User: How does this antibody Fv sit on its target, an antibiotic biosynthesis monooxygenase from an Acidobacteriota bacterium?

Target: MKDEPNIARLWTGQTTHQEAEAYYRHVREKVIPKLKEIEGHKAAYVLCRPIGERIEFLVMTVWDSMTSIRKFAGAEAERAVVAPEAKAVLFSFDEFVRHYEILS

Starting design: VH: EVQLQESGPGLVKPGGSLSLSCAASGFSLSDYSMSWVRQTPERGLEWVAYILRIFNYKYAPSTVKGRFTVSRDNAKNTLYLQMNSLTSEDTAVYYCAAFSVEKRGAFEYWGQGTLVTVSS VL: DIQMTQSPASLSASVGDRVTITCRASENIRNRLAWYQQKPGKSPKLLVYNADNLEEGVPSRFSGSGSGTDFSLTISSLQPEDFATYYCQHYFSSLLTFGSGTKLEIK

Structure prediction before any mutation:
């Protein structure tokens, strides 16, 4: 018998090259610490890669349930939570995220 | 005091290669994104290449991509530009320059400039 | 590519005059614009970034304004040391581009 799987929440956004560090510092210094205060939050991973004139970020957060995600994202959990500070440095970003059950 | 100093002037024949260096003092190069910018009276200021502080990602315009390579050695506090397959259109004063995370691409420090001449 | 059109190409003015130099971007660059001063035989010096933020150590007679496509640099009361060429530069895309410059001559 398995317990309920943890949930991965995936979001992508892009910056210009010169604004990538401002975005990463915002996530590291403002977003991740606040996530750690939320019961049910398990982990956060910030991945990036260059794509031509852009830097793409993939932010994957891990949670124990959709209930815990709703504490962070509200009732419309599929809608991305993007702070004004992040919008100021993002070129483009997902308005909606995807949630996955982690099987392994 | 903050200072950037490019290597001395260079004279190179067309098709040749040249390596520039830029030594930083009064600050740590590793705290900045670094760039090369060149200038001629006819074309004014032209960005050449930068290497980002974060992950040392490099970027350059199509006019020099594949011919010019920017790099840095943070332990030596030095920025480099390798220039290959030079033509007379590459004759210019070359500056090294820096921008912080807060300035995002506005160059807050500049070197004194070094003349590169590509001529027979 | 974003092009920067700077005007006028040259300008003569007297000490004490108010001077405005303009820069137009070929597309909306929000506020990602810088102004530089360059004196003969010297490297450029940052005056203004993000369109209207004055760099530390720059005299308060300098100011930048604008957003989108139309930008200006104003010197409220010209001083003799303000003789120089002024450049705008955008950093809205990863391709950085400078204007062609405005040469300011003081009489």
């Amino acid at each position: 018998m398995k317990d309920e799987p943890n949930i991965a929440r995936l979001w992508t956004g892009q910056t210009t090259h010169q604004e990538a560090e401002a975005y990463y510092r915002h996530v590291r210094e403002k977003v991740i610490p606040k996530l750690k205060e939320i019961e049910g939050h398990k982990a956060a991973y910030v991945l990036c890669r260059p794509i031509g004139e852009r830097i793409e970020f993939l932010v994957m957060t891990v949670w124990d349930s959709m209930t815990s995600i709703r504490k962070f994202a509200g009732a419309e959990a599929e809608r991305a939570v993007v702070a004004p500070e992040a919008k100021a440095v993002l070129f483009s970003f997902d308005e909606f995220v995807r949630h996955y059950e982690i099987l392994s | 005091e903050v200072q950037l100093q490019e290597s001395g002037p260079g004279l190179v024949k067309p098709g040749g290669s040249l390596s520039l260096s830029c030594a930083a003092s009064g600050f740590s190069l590793s705290d900045y994104s670094m760039s090369w910018v060149r200038q001629t009276p006819e074309r004014g200021l032209e960005w050449v290449a930068y290497i980002l502080r974060i992950f040392n990602y490099k970027y350059a315009p199509s006019t020099v991509k594949g011919r010019f390579t920017v790099s840095r050695d943070n332990a030596k506090n030095t920025l480099y530009l390798q220039m290959n397959s030079l033509t007379s259109e590459d004759t210019a004063v070359y500056y090294c320059a820096a921008f912080s995370v807060e300035k995002r691409g506005a160059f807050e420090y500049w070197g004194q400039g070094t003349l590169v001449t590509v001529s027979s | 590519d974003i092009q920067m059109t700077q005007s006028p190409a040259s300008l003569s003015a007297s000490v004490g005059d108010r001077v405005t130099i303009t820069c137009r971007a070929s597309e909306n660059i929000r506020n990602r614009l810088a102004w530089y001063q360059q004196k003969p035989g010297k490297s450029p010096k940052l005056l203004v970034y993000n369109a209207d933020n004055l760099e530390e150590g720059v005299p308060s007679r300098f100011s930048g304004s604008g957003s989108g496509t139309d930008f200006s640099l104003t010197i409220s009361s010209l001083q003799p040391e303000d003789f120089a060429t002024y450049y705008c530069q955008h950093y809205f895309s990863s391709l950085l581009t400078f204007g062609s410059g405005t040469k300011l001559e003081i009489k």

Expert: All structures and outcomes here are predicted, not measured. Numbering is sequential along each chain; binder residues carry VH or VL, and unprefixed residues are the target's.

The Fv covers the helix bearing His17 through Arg25. VH Tyr50, VH Leu52 and VH Tyr59 surround His17, while VH Tyr57 reaches the neighboring strands. VH Arg53 forms a salt bridge with Glu21, as VH Arg104 and VL Arg32 do with Glu19.

User: What is the verdict on VH Y57I with VH Y59W: tighter, looser or the same?

Expert: Tighter, by prediction, so this becomes the parent sequence. VH Ile57 keeps Pro50 and Ile55 and adds His17, while the larger VH Trp59 adds Gly52. VH Phe55 also gains contacts, so broader packing may explain the improvement.

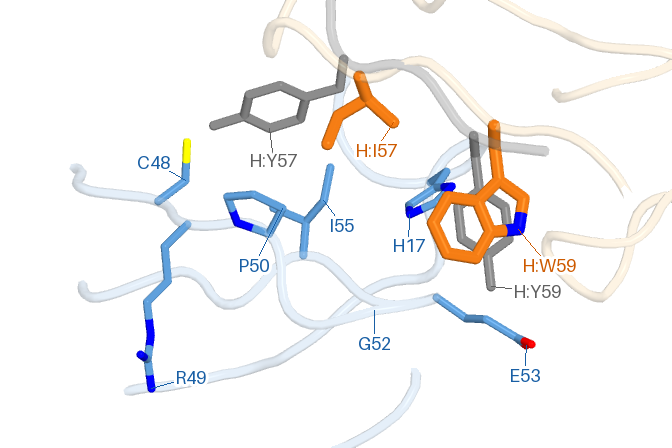
VH Y57I and Y59W near His17, Pro50 and Gly52, with old side chains gray, new ones orange and target residues blue. Here and below, any dashes link polar atoms that lie close in one sampled model; only those that persist from model to model count as bonds in the text.

User: Which binds more strongly, the parent sequence or a variant with VL R30L, R32D and F92R?

Expert: The parent sequence, by a wide predicted margin. Both original arginines lose hydrogen bonds to the Ala88 backbone, and VL Asp32 replaces the Glu19 salt bridge with likely repulsion. VL position 92 only grazes Thr16 either way.

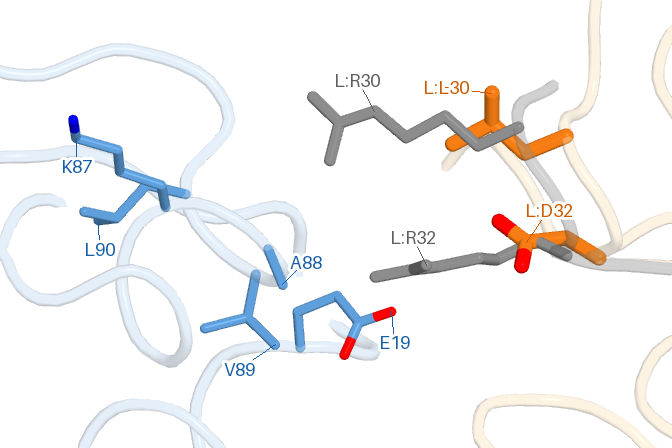
VL R32D and R30L near Glu19 and Ala88.

User: Do VH R53T and W59F reduce binding?

Expert: Yes, they are predicted to. VH Thr53 hydrogen-bonds to Glu21 but cannot supply arginine's salt bridge, and VH Phe59 loses Gly52. Either loss could contribute.

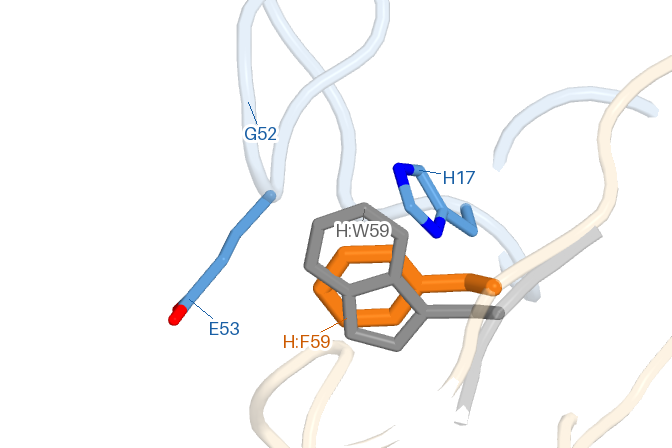
VH W59F beside His17, Gly52 and Glu53.

User: What is the verdict on VH I54F, VH V101L and VL R32F?

Expert: Much looser, in the model. VH Phe54 touches more of the target, but VH Leu101 loses Arg25, and VL Phe32 merely rests against Glu19. Losing that salt bridge may outweigh the added packing.

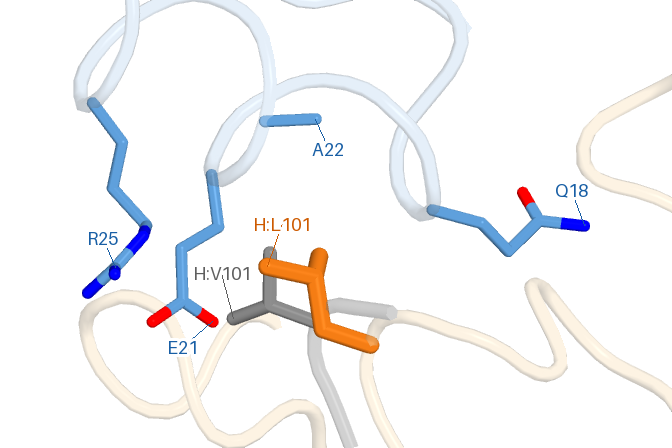
VH V101L beside Glu21, Ala22 and Arg25.

User: How do VH F55Q, I57Y and W59Y rank against the parent sequence?

Expert: The variant appears stronger in prediction and becomes the parent sequence. Both tyrosines return, with VH Tyr57 trading His17 for Cys48. VH Gln55 gives up phenylalanine's broad packing, while VH Ile54 shifts onto Ala20 and Phe57. Only F55Q now differs from the start, so it appears beneficial, perhaps by making room for its neighbors.

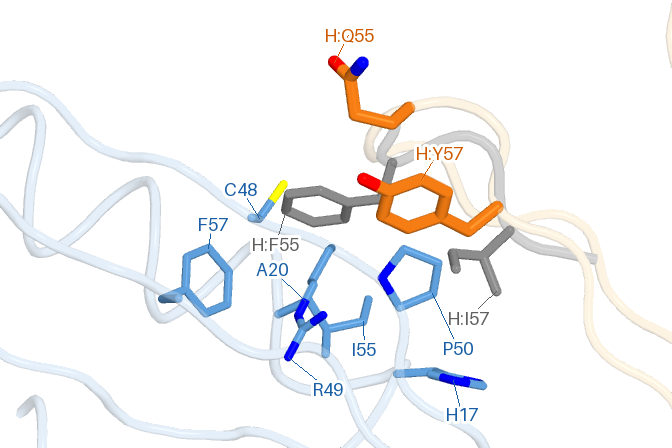
VH I57Y and F55Q near Cys48, Pro50 and Ile55.

User: Do VH Y57M and VL Y91T reduce binding?

Expert: Yes, predicted binding falls sharply. VH Met57 keeps Pro50 and Ile55 but loses Cys48. VL position 91 stays marginal at Gln18, though its ring might support the surrounding loops.

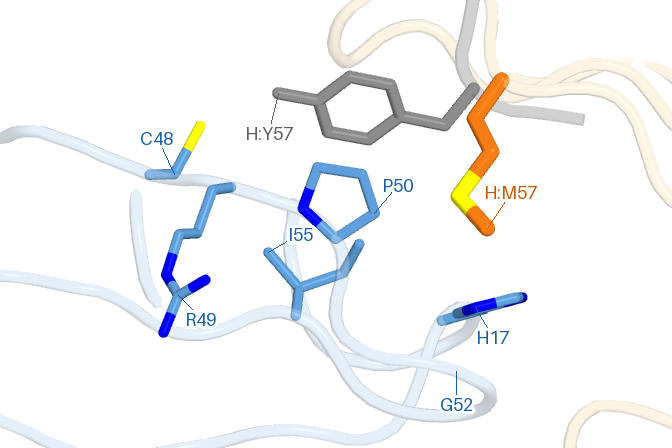
VH Y57M near Cys48, Pro50 and Ile55.

User: Tighter, looser or the same with VH Y50P and VL L96V?

Expert: Far looser, by prediction. VH Tyr50 hydrogen-bonds to and presses against His17 in the parent sequence, and VL Leu96 meets Gln18. The variant has no reliable placement, so its contacts cannot be read.

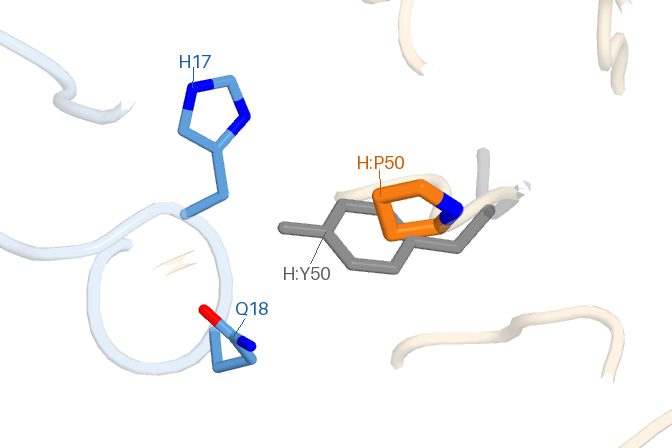
VH Y50P near His17 and Gln18.

User: Which is stronger, the parent sequence or VH F99W with VL L95P?

Expert: The variant is predicted to be stronger and becomes the parent sequence. The old side chains touch Gln18 and Glu53, respectively; neither replacement keeps a steady contact. VH Tyr57 gains Arg49, but several VL hydrogen bonds disappear, so contacts hardly explain the gain. Proline might stiffen its loop.

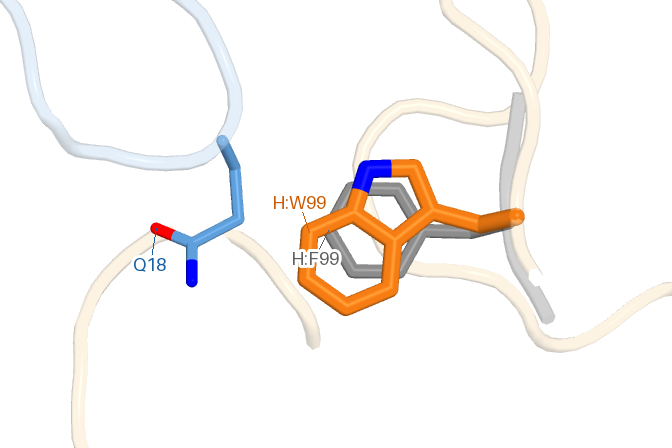
VH F99W near Gln18.

User: Do VH Y50D and Y59W reduce binding?

Expert: Yes, modelled binding drops. VH Asp50 retains His17 but loses tyrosine's hydrogen bond to Gln18. VH Trp59 trades Gly52 for Pro50 and Arg54. Since that tryptophan features in an earlier improvement, aspartate is the likelier culprit.

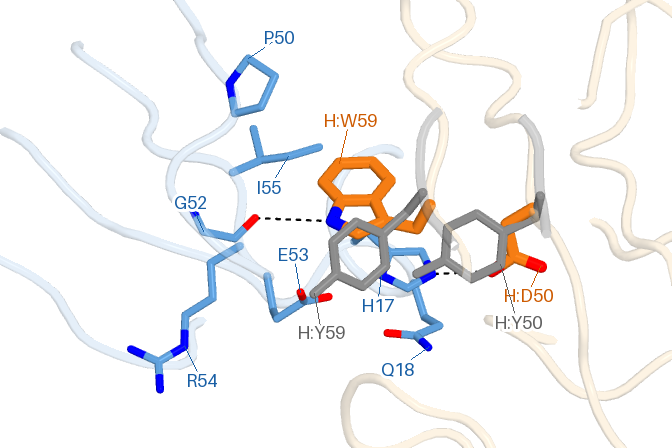
VH Y59W and Y50D near His17, Gln18 and Pro50.

User: What is the verdict on VH Y50K with VH G105L?

Expert: Much looser, as computed. VH Lys50 also keeps His17 and loses Gln18. VH Leu105 adds contacts with Gln18 and Glu19, but VH Tyr57 loses its hydrogen bond to the Cys48 backbone. Bulk in place of glycine may shift the fit.

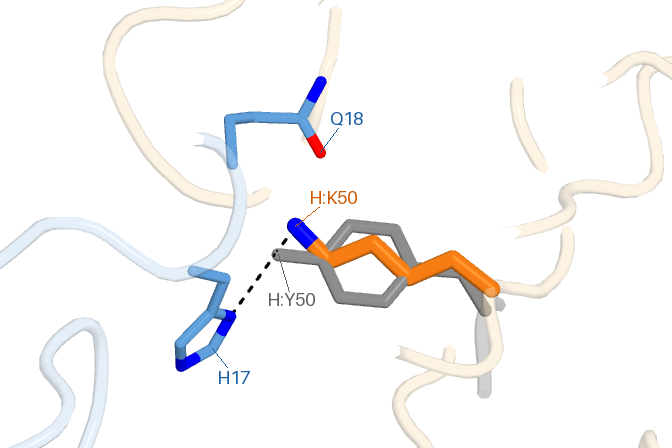
VH Y50K beside His17 and Gln18.

User: How do VH Y57F and VL S94Q rank against the parent sequence?

Expert: The parent sequence is predicted to bind far more strongly. VH Phe57 preserves the packing but lacks the hydroxyl that bonds to Cys48. VL Gln94 moves serine's hydrogen bond from Gln18 to His17. Either polar change could be responsible.

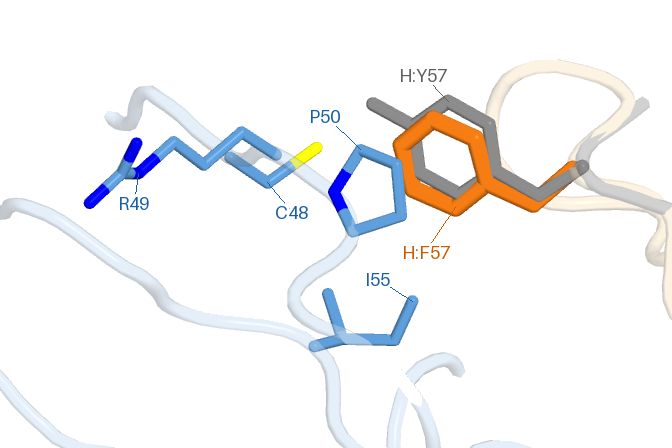
VH Y57F beside Cys48, Arg49, Pro50 and Ile55.

User: Do VH Y59D, VL R32N and VL S94G reduce binding?

Expert: Yes, greatly, according to the prediction. VH Asp59 keeps His17 but loses Gly52 and Glu53, whose charge may repel it. VL Asn32 gives up the Glu19 salt bridge, and VL Gly94 the Gln18 hydrogen bond.

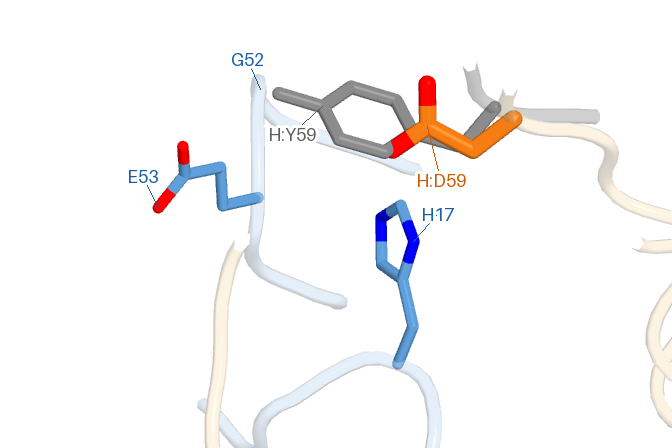
VH Y59D near His17, Gly52 and Glu53.

User: Tighter, looser or the same with VH I54L, VH Y57G and VL L96W?

Expert: Far looser in the model, with no dependable pose. Glycine removes the VH ring lying across Cys48, Arg49 and Pro50, and tryptophan might crowd Gln18, where VL Leu96 fits. The effect of leucine near Ala20 cannot be separated.

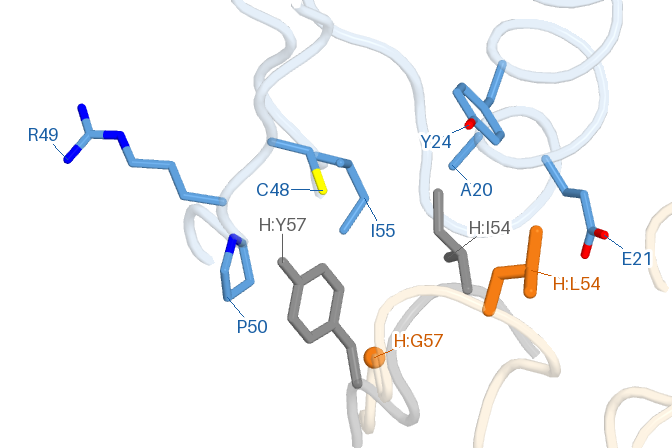
VH Y57G and I54L near Ala20, Cys48 and Pro50, with the variant laid onto the parent sequence's pose.

User: Which is stronger, the parent sequence or VH Y59F with VL R30K and Y91F?

Expert: Neither; their predicted binding looks equivalent, so the parent sequence stays. VH Phe59 keeps His17 and trades Gly52 and Glu53 for Pro50. VL Lys30 loses the Ala88 hydrogen bond, VL Phe91 still skims Gln18, and VL Ser94 releases Gln18. These hydrogen bonds seem dispensable here.

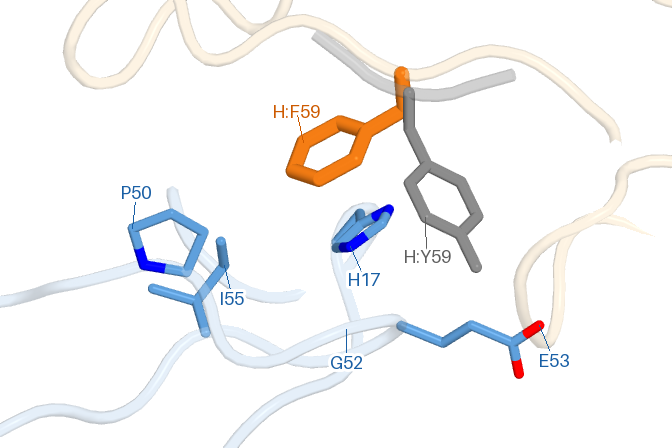
VH Y59F near His17, Pro50 and Glu53.

User: Do VH I54L and VL F92Y reduce binding?

Expert: No, predicted binding holds, and the parent sequence is kept. VH Leu54 touches Ala20 and Phe57 more lightly than isoleucine, and VL Tyr92 only brushes Thr16 and Gln18, as phenylalanine does. This suggests the previous loss involving I54L comes from its companion mutations.

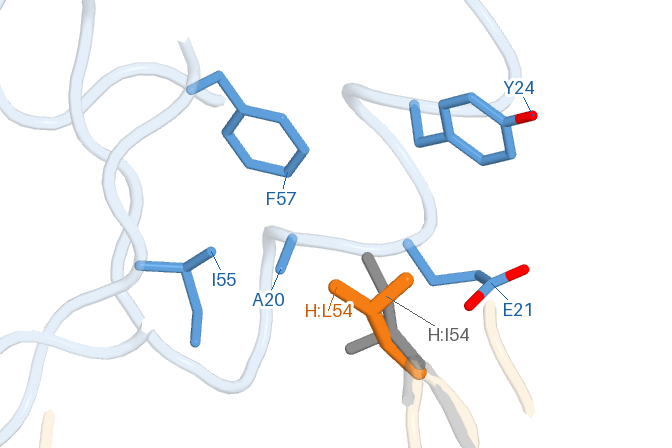
VH I54L near Ala20, Ile55 and Phe57.

User: Which design is best overall, and what does this target want?

Expert: The best carries VH F55Q, VH F99W and VL L95P. It is predicted to bind far better than the start, with a confidently modelled interface.

Final design: VH: EVQLQESGPGLVKPGGSLSLSCAASGFSLSDYSMSWVRQTPERGLEWVAYILRIQNYKYAPSTVKGRFTVSRDNAKNTLYLQMNSLTSEDTAVYYCAAWSVEKRGAFEYWGQGTLVTVSS VL: DIQMTQSPASLSASVGDRVTITCRASENIRNRLAWYQQKPGKSPKLLVYNADNLEEGVPSRFSGSGSGTDFSLTISSLQPEDFATYYCQHYFSSPLTFGSGTKLEIK

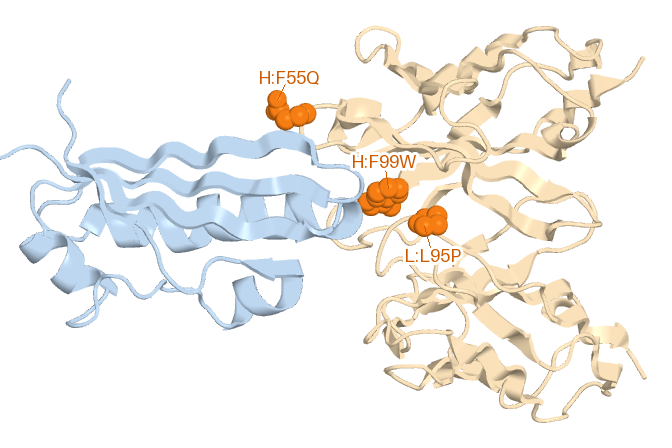
The final complex, target pale blue and binder pale orange, with side chains that differ from the start as orange spheres.

The predictions favor tyrosine at VH 50, bonding to His17 and Gln18, and an aromatic ring at VH 59 against His17. Tyrosine at VH 57 combines strand packing with a backbone hydrogen bond, although isoleucine works in an earlier setting. Arginines at VL 32, VH 104 and VH 53 complement Glu19 and Glu21. Medium aliphatic side chains suit VH 54 and VL 96, and glutamine is preferred to phenylalanine at VH 55.

Because the mutations come in groups, individual blame is uncertain. Still, the predictions argue against removing the positive charge at VL 32, placing acids at VH 50 or VH 59, stripping the side chain from VH 57, and adding bulk merely to gain contacts.